Client: My target is the phosphocarrier protein NPr from Alphaproteobacteria: MQDTYSERFEIINEKGLHARAAAKLVETVERYDATAEIFKDGLQACGNSIMGLLMLAASRGTFIDVNTNGNQAKDLSEAIGVLIAARFGEDF

My starting nanobody, numbered sequentially like the target, is: QLQLVESGGGLVQAGGSLRLSCTASGSPLYMGWFRQGPGKEREFVAVISWSTGISYYVDSVKGRFTISRDNAKNTLYLQMNSLKSEDTAVYYCAAMTKVTLDGTYWGKGTRVTVSS

A model of the two together, with the target as the first chain:
Amino acid sequence: MQDTYSERFEIINEKGLHARAAAKLVETVERYDATAEIFKDGLQACGNSIMGLLMLAASRGTFIDVNTNGNQAKDLSEAIGVLIAARFGEDF
Amino acid sequence: QLQLVESGGGLVQAGGSLRLSCTASGSPLYMGWFRQGPGKEREFVAVISWSTGISYYVDSVKGRFTISRDNAKNTLYLQMNSLKSEDTAVYYCAAMTKVTLDGTYWGKGTRVTVSS
């Protein structure tokens, strides 16, 4: 099954996509039978690469575009949205 | 404008259970619960995707709290079990029509007090 989803999210937690947030994003991606590519301002990172995600420098108030592909592409896209809406489990 | 009405707060003994409800006037993408304890900043508790039911919890409530929704009634729930005194807070329903800083709507809050 070949599914592709695209969603756009604003980073809403105070610390942005820093090391702990990136680690939670990688953990989320690795739970699904799908892949994610994340784009910010012309930069691209694999959703399973902590170093790649950190290089996006996605601070609070910036936008990322998330493309998911695979058998669980929709579920992964939704799980990423949930994680961002949860501020990566952070207080702010 | 999306309106949110919470209910179900109250006083409960430690170890007890309580169920919060939140009725929404529209159809959000995500809904969730936040809480603010005495003298503390508001903190995330749980969130659910409205369409899929995929959910996420803060570590401190995993295994004790369950977020759920009834799409037909446009109502969000939080089942809180094994309550602890540190769960004492005003609980706020939140809804997101988009995942953006200005896409979040908040309820007025419902108080939960857990006595030891």

Consultant: Every structure, gain and loss discussed here is a computational estimate rather than a measurement.

Client: What is the verdict on I54V+L101S in the binder?

Consultant: Predicted to be detrimental. Binder I54 rests against target D75 and A79, while L101 meets target E10, I12 and R60. The mutant has no reliable placement. Shorter side chains may sacrifice packing, but neither mutation can be blamed alone.

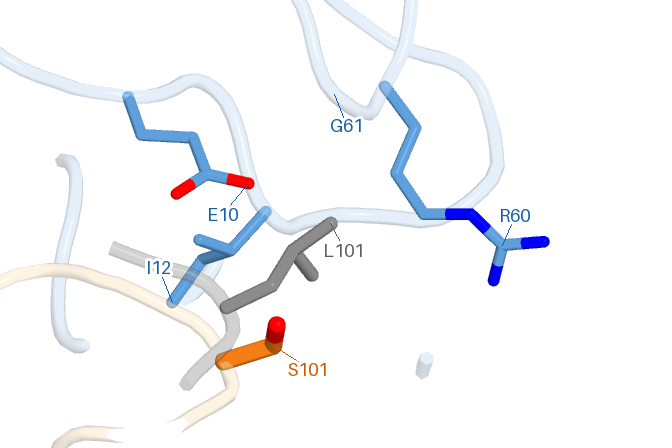
L101S, with the old side chain gray, the new one orange, and target E10, I12, R60 and G61 blue. In every panel, a dashed line is a polar contact in that particular model; the text follows the consensus of the predictions, so the two can differ.

Client: With I54R+L101I instead, would the binder hold on more firmly?

Consultant: Yes, more firmly in the prediction, making this the running best. R54 forms salt bridges with target D75 and E78 and a hydrogen bond with target Y32. I101 keeps leucine's neighbours but loses the backbone hydrogen bond to target E10. Arginine plausibly suits the acidic patch, though its contribution isn't isolated.

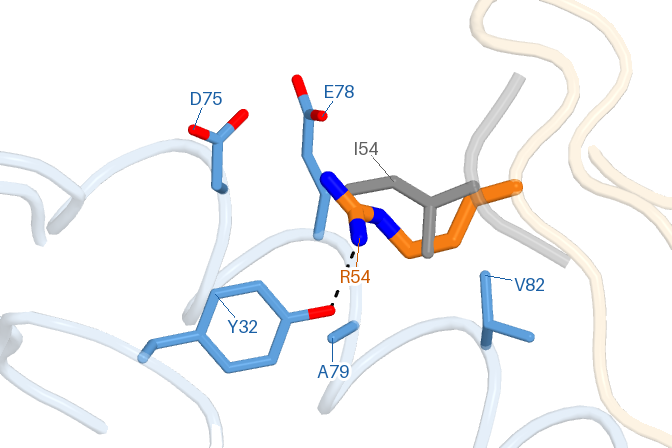
I54R beside target Y32, D75, E78, A79 and V82.

Client: Would adding S49M give me a better binder?

Consultant: Yes, a better predicted binder, so it carries forward. Serine only grazes target V82, whereas methionine lies against both V82 and E78, probably filling space along that helix.

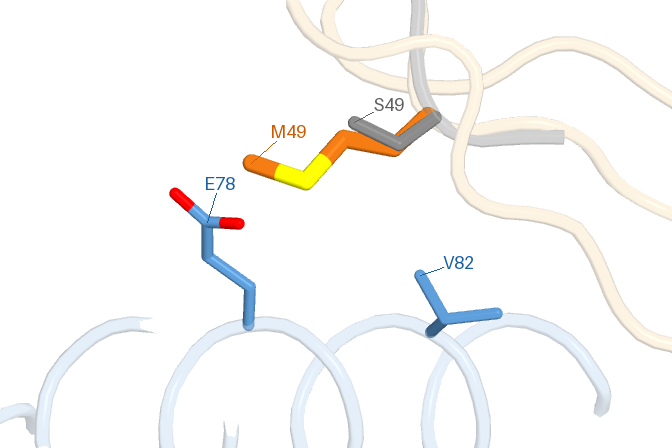
S49M beside target E78 and V82.

Client: Is Y56V a gain, a loss or neutral for binding?

Consultant: A large predicted loss. Binder Y56 covers target L83 and A86, and with valine no dependable complex emerges. A short, branched side chain probably cannot replace the ring's reach.

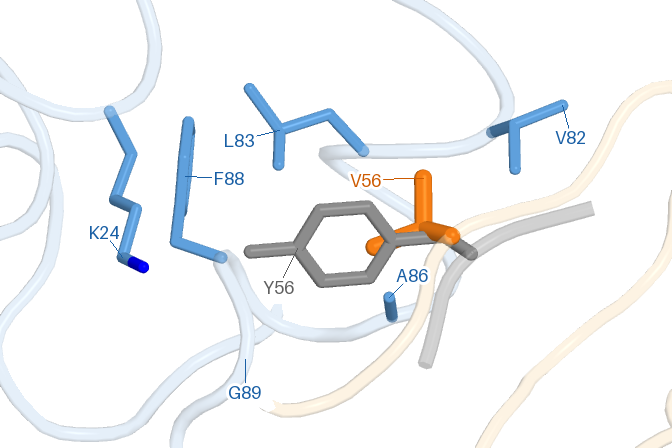
Y56V with target K24, V82, L83, A86, F88 and G89.

Client: Does Y30M+T52N compromise recognition?

Consultant: Yes, severely, as modelled. Binder Y30 lies over target G81, V82 and A85, while T52 only brushes target E78. The mutant's placement is uncertain. Losing the ring is the likelier cause, but the mutations come together.

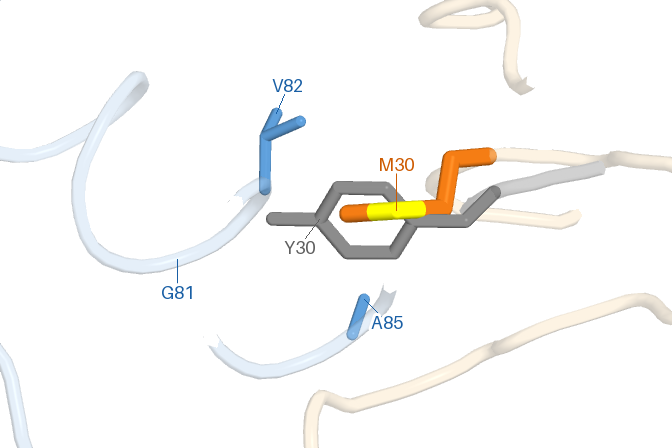
Y30M beside target G81, V82 and A85.

Client: Does I101H weaken the interaction?

Consultant: Yes, it is predicted to weaken it greatly. Binder I101 nestles against target I12, R60 and G61, and histidine leaves no convincing arrangement. This patch seems to prefer an aliphatic side chain to a polar ring.

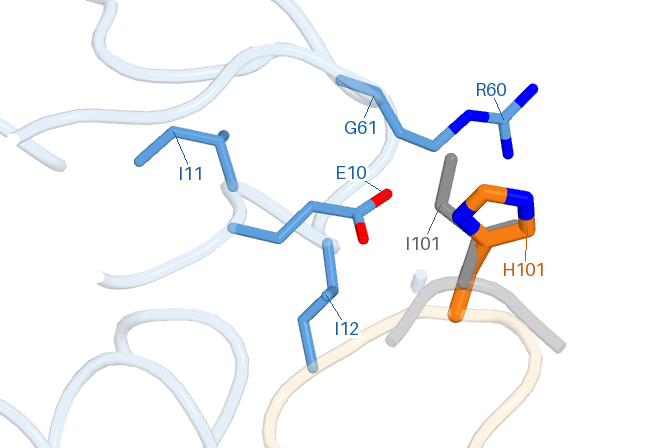
I101H with target E10, I11, I12, R60 and G61.

Client: Your verdict on L29K?

Consultant: Beneficial in the prediction, and it joins the running best. Leucine has no lasting target contact, whereas lysine forms a salt bridge with E7 on a target strand. That apparently outweighs the contacts lost with target F92.

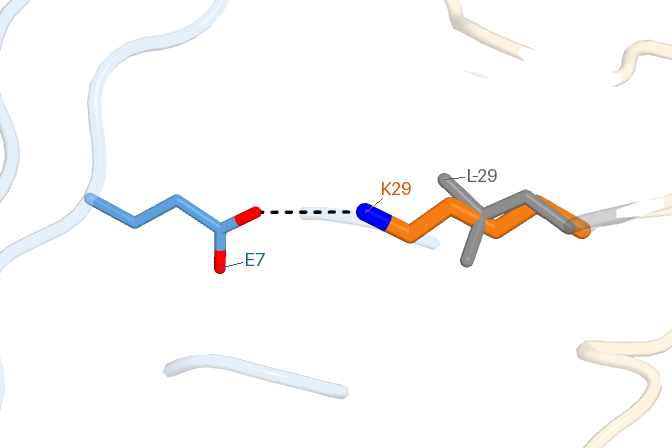
L29K beside target E7.

Client: Would K98R make the binder hold on more firmly?

Consultant: Yes, a firmer hold is predicted, and it stays. Neither side chain steadily touches the target here, so the contacts don't explain the gain.

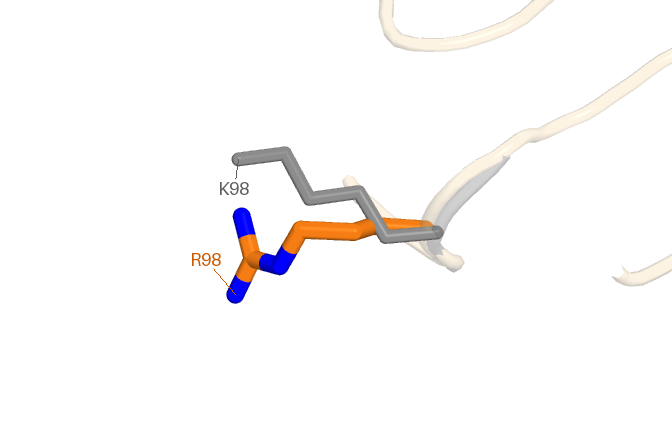
K98R, with no target residue close enough to draw.

Client: Would ordering Y30V+D102Y get me a better binder?

Consultant: No, a far worse one is expected. Binder Y30 covers target G81, V82 and A85, D102 hardly reaches target R60, and the mutant cannot be placed reliably. Removing the ring is again suspect, though added bulk at 102 could also matter.

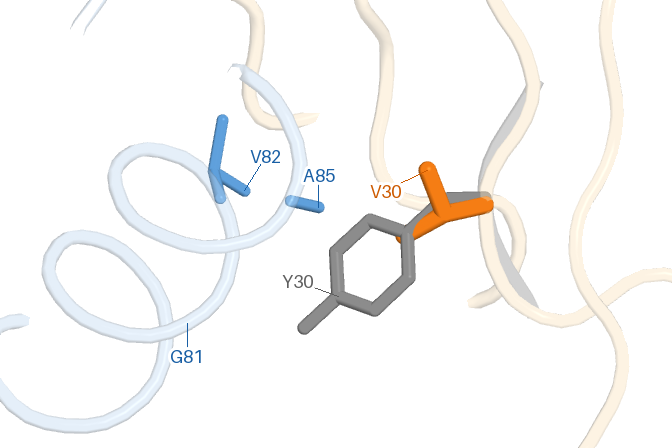
Y30V laid onto the earlier design's pose, with target G81, V82 and A85.

Client: How would you label W50M+R54I+T97E+T100G: gain, loss or neutral?

Consultant: A predicted gain, and all four carry forward. Restoring I54 gives up arginine's salt bridges and hydrogen bond but retains packing against target E78, A79 and V82. Binder positions 50 and 97 make no steady contact before or after, and 100 still skims target E10 and I12. Binder Y56 and E43 pick up target G89 and D91, respectively, but no single mutation clearly explains the result.

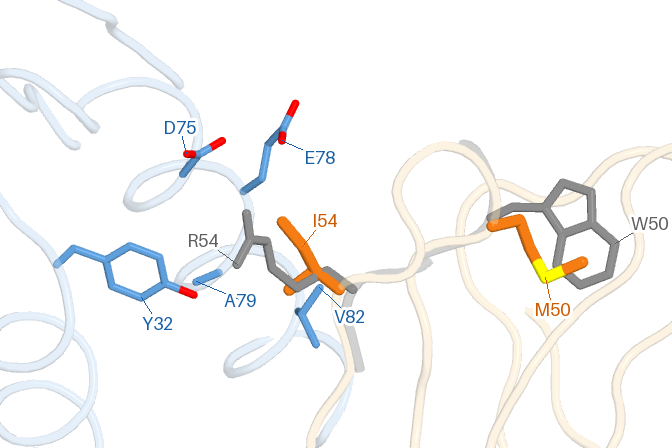
R54I+W50M with target Y32, D75, E78, A79 and V82.

Client: Is recognition compromised by V47A+M49H?

Consultant: Yes, badly, according to the prediction. Binder V47 touches target A86, and M49 touches target E78 and V82. The mutant has no trustworthy fit, perhaps because it disrupts this nonpolar cover on the helix. Either mutation could be responsible.

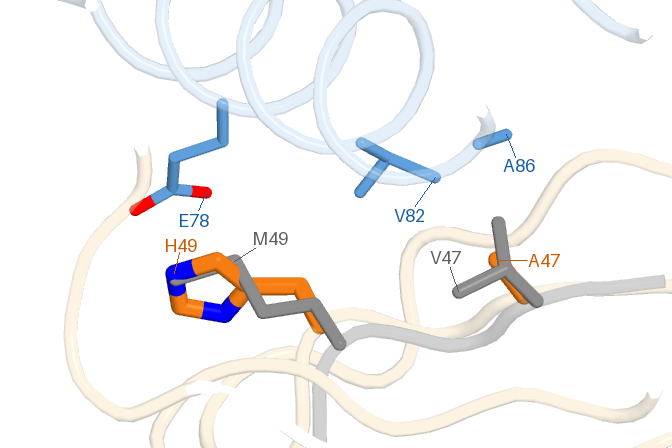
V47A+M49H with target E78, V82 and A86.

Client: Does S55T weaken the interaction?

Consultant: Yes, the modelled interaction is much weaker. Both side chains just graze target V82. Elsewhere, binder R42 loses its contacts with target D91 and F92, and binder E43 approaches the like-charged D91. The local contacts offer no explanation.

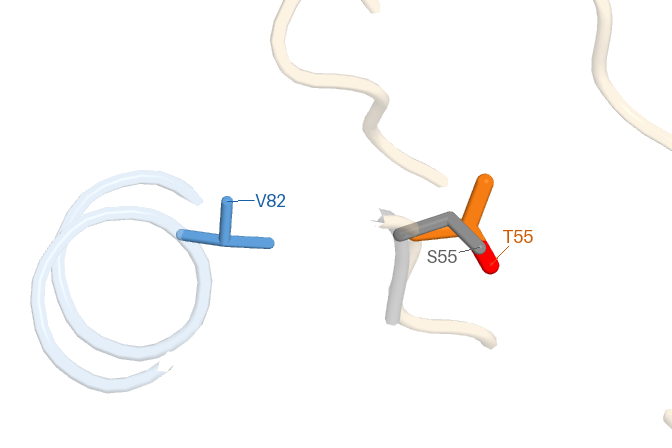
S55T beside target V82.

Client: And the verdict on S55N?

Consultant: Strongly detrimental, as computed. Asparagine also only skims target V82, and the same changes appear at binder R42 and E43. Binder V99 gains target I84, apparently too little to compensate.

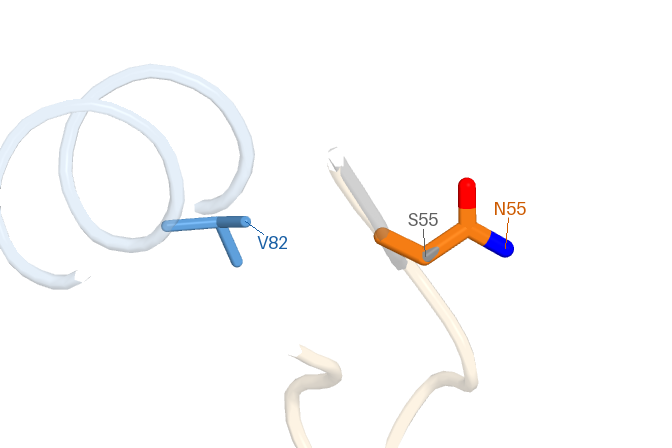
S55N beside target V82.

Client: Would the hold be firmer with Y56F?

Consultant: No, it is predicted to be less firm. Phenylalanine keeps the contacts with target L83, A86 and G89, while binder E43 loses its packing against target D91. The hydroxyl seems useful, though no contact shows why.

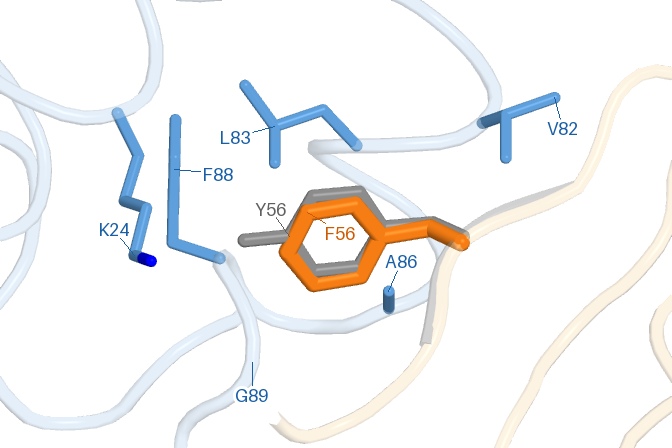
Y56F with target K24, V82, L83, A86, F88 and G89.

Client: Would I54W be a better binder to order?

Consultant: No, a much worse one is predicted. Binder I54 fits against target E78, A79 and V82, whereas tryptophan yields no credible complex. Since long, flexible arginine is accommodated earlier, rigid bulk may be the problem.

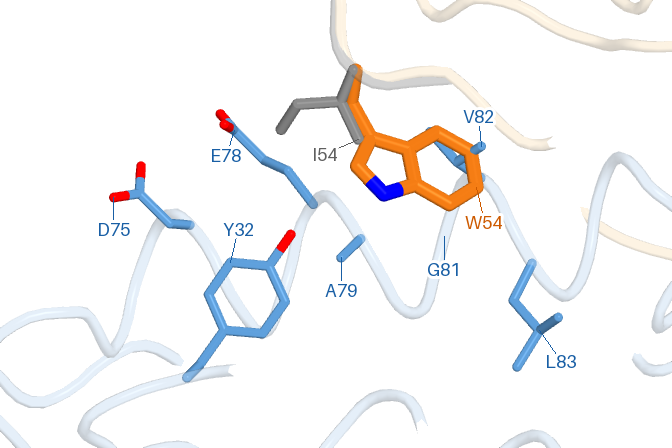
I54W laid onto the earlier design's pose, with target residues including Y32, D75, E78, A79 and V82.

Client: Gain, loss or neutral for M49A+S55T?

Consultant: A predicted gain, and both are kept. A49 retains target E78 but releases V82, which T55 still only brushes. Binder Y30 gives up target A85 while gaining packing against target E7 and E78 and a hydrogen bond to E7. S55T alone fares far worse, so shrinking residue 49 may make room for it, though M49A is never assessed alone.

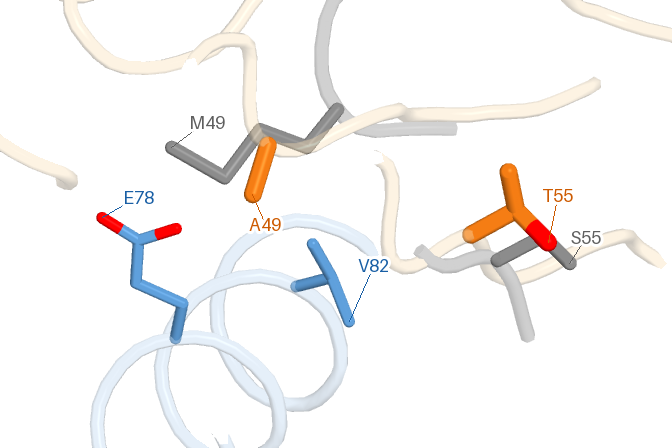
M49A+S55T with target E78 and V82.

Client: Which design comes out best overall?

Consultant: That mutant, whose modelled interface is confident and whose predicted binding is far better than the start's. It carries L29K+S49A+W50M+S55T+T97E+K98R+T100G+L101I: QLQLVESGGGLVQAGGSLRLSCTASGSPKYMGWFRQGPGKEREFVAVIAMSTGITYYVDSVKGRFTISRDNAKNTLYLQMNSLKSEDTAVYYCAAMERVGIDGTYWGKGTRVTVSS

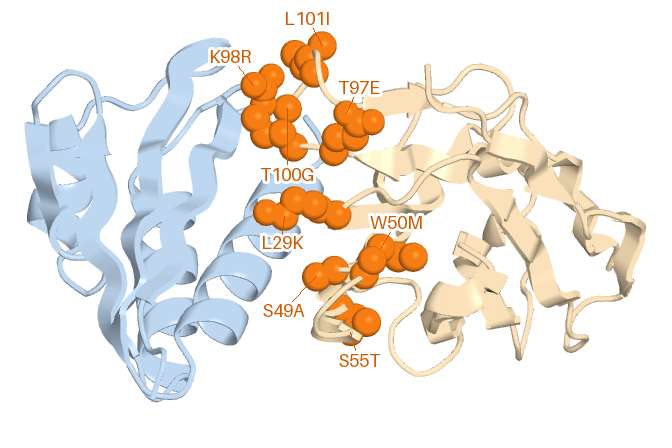
The final complex, with the target pale blue, the binder pale orange and side chains that differ from the start as orange spheres.

Client: So what does this target want from a binder?

Consultant: The predictions favor covering the target helix from K74 to A86. Keep tyrosine at binder position 30, over target G81 and V82, and at 56, over target L83 and A86. Binder F44, V47 and M96 add nonpolar packing, while S51 and T52 hydrogen-bond to target K74 and E78, respectively. Binder position 54 accommodates isoleucine or arginine.

Along the neighbouring strand, they favor binder K29 opposite target E7, binder V99 pairing backbones with target E10, and isoleucine or leucine at 101 against target I12. Arginine is preferred at binder 98 and touches target R8 in the final model.

In the binder, they disfavor tryptophan at 54, histidine at 101, and valine or even phenylalanine at 56, as well as both combinations that remove Y30. Treat 49 and 55 together: methionine with serine and alanine with threonine both fare well, but avoid threonine or asparagine at 55 alongside M49.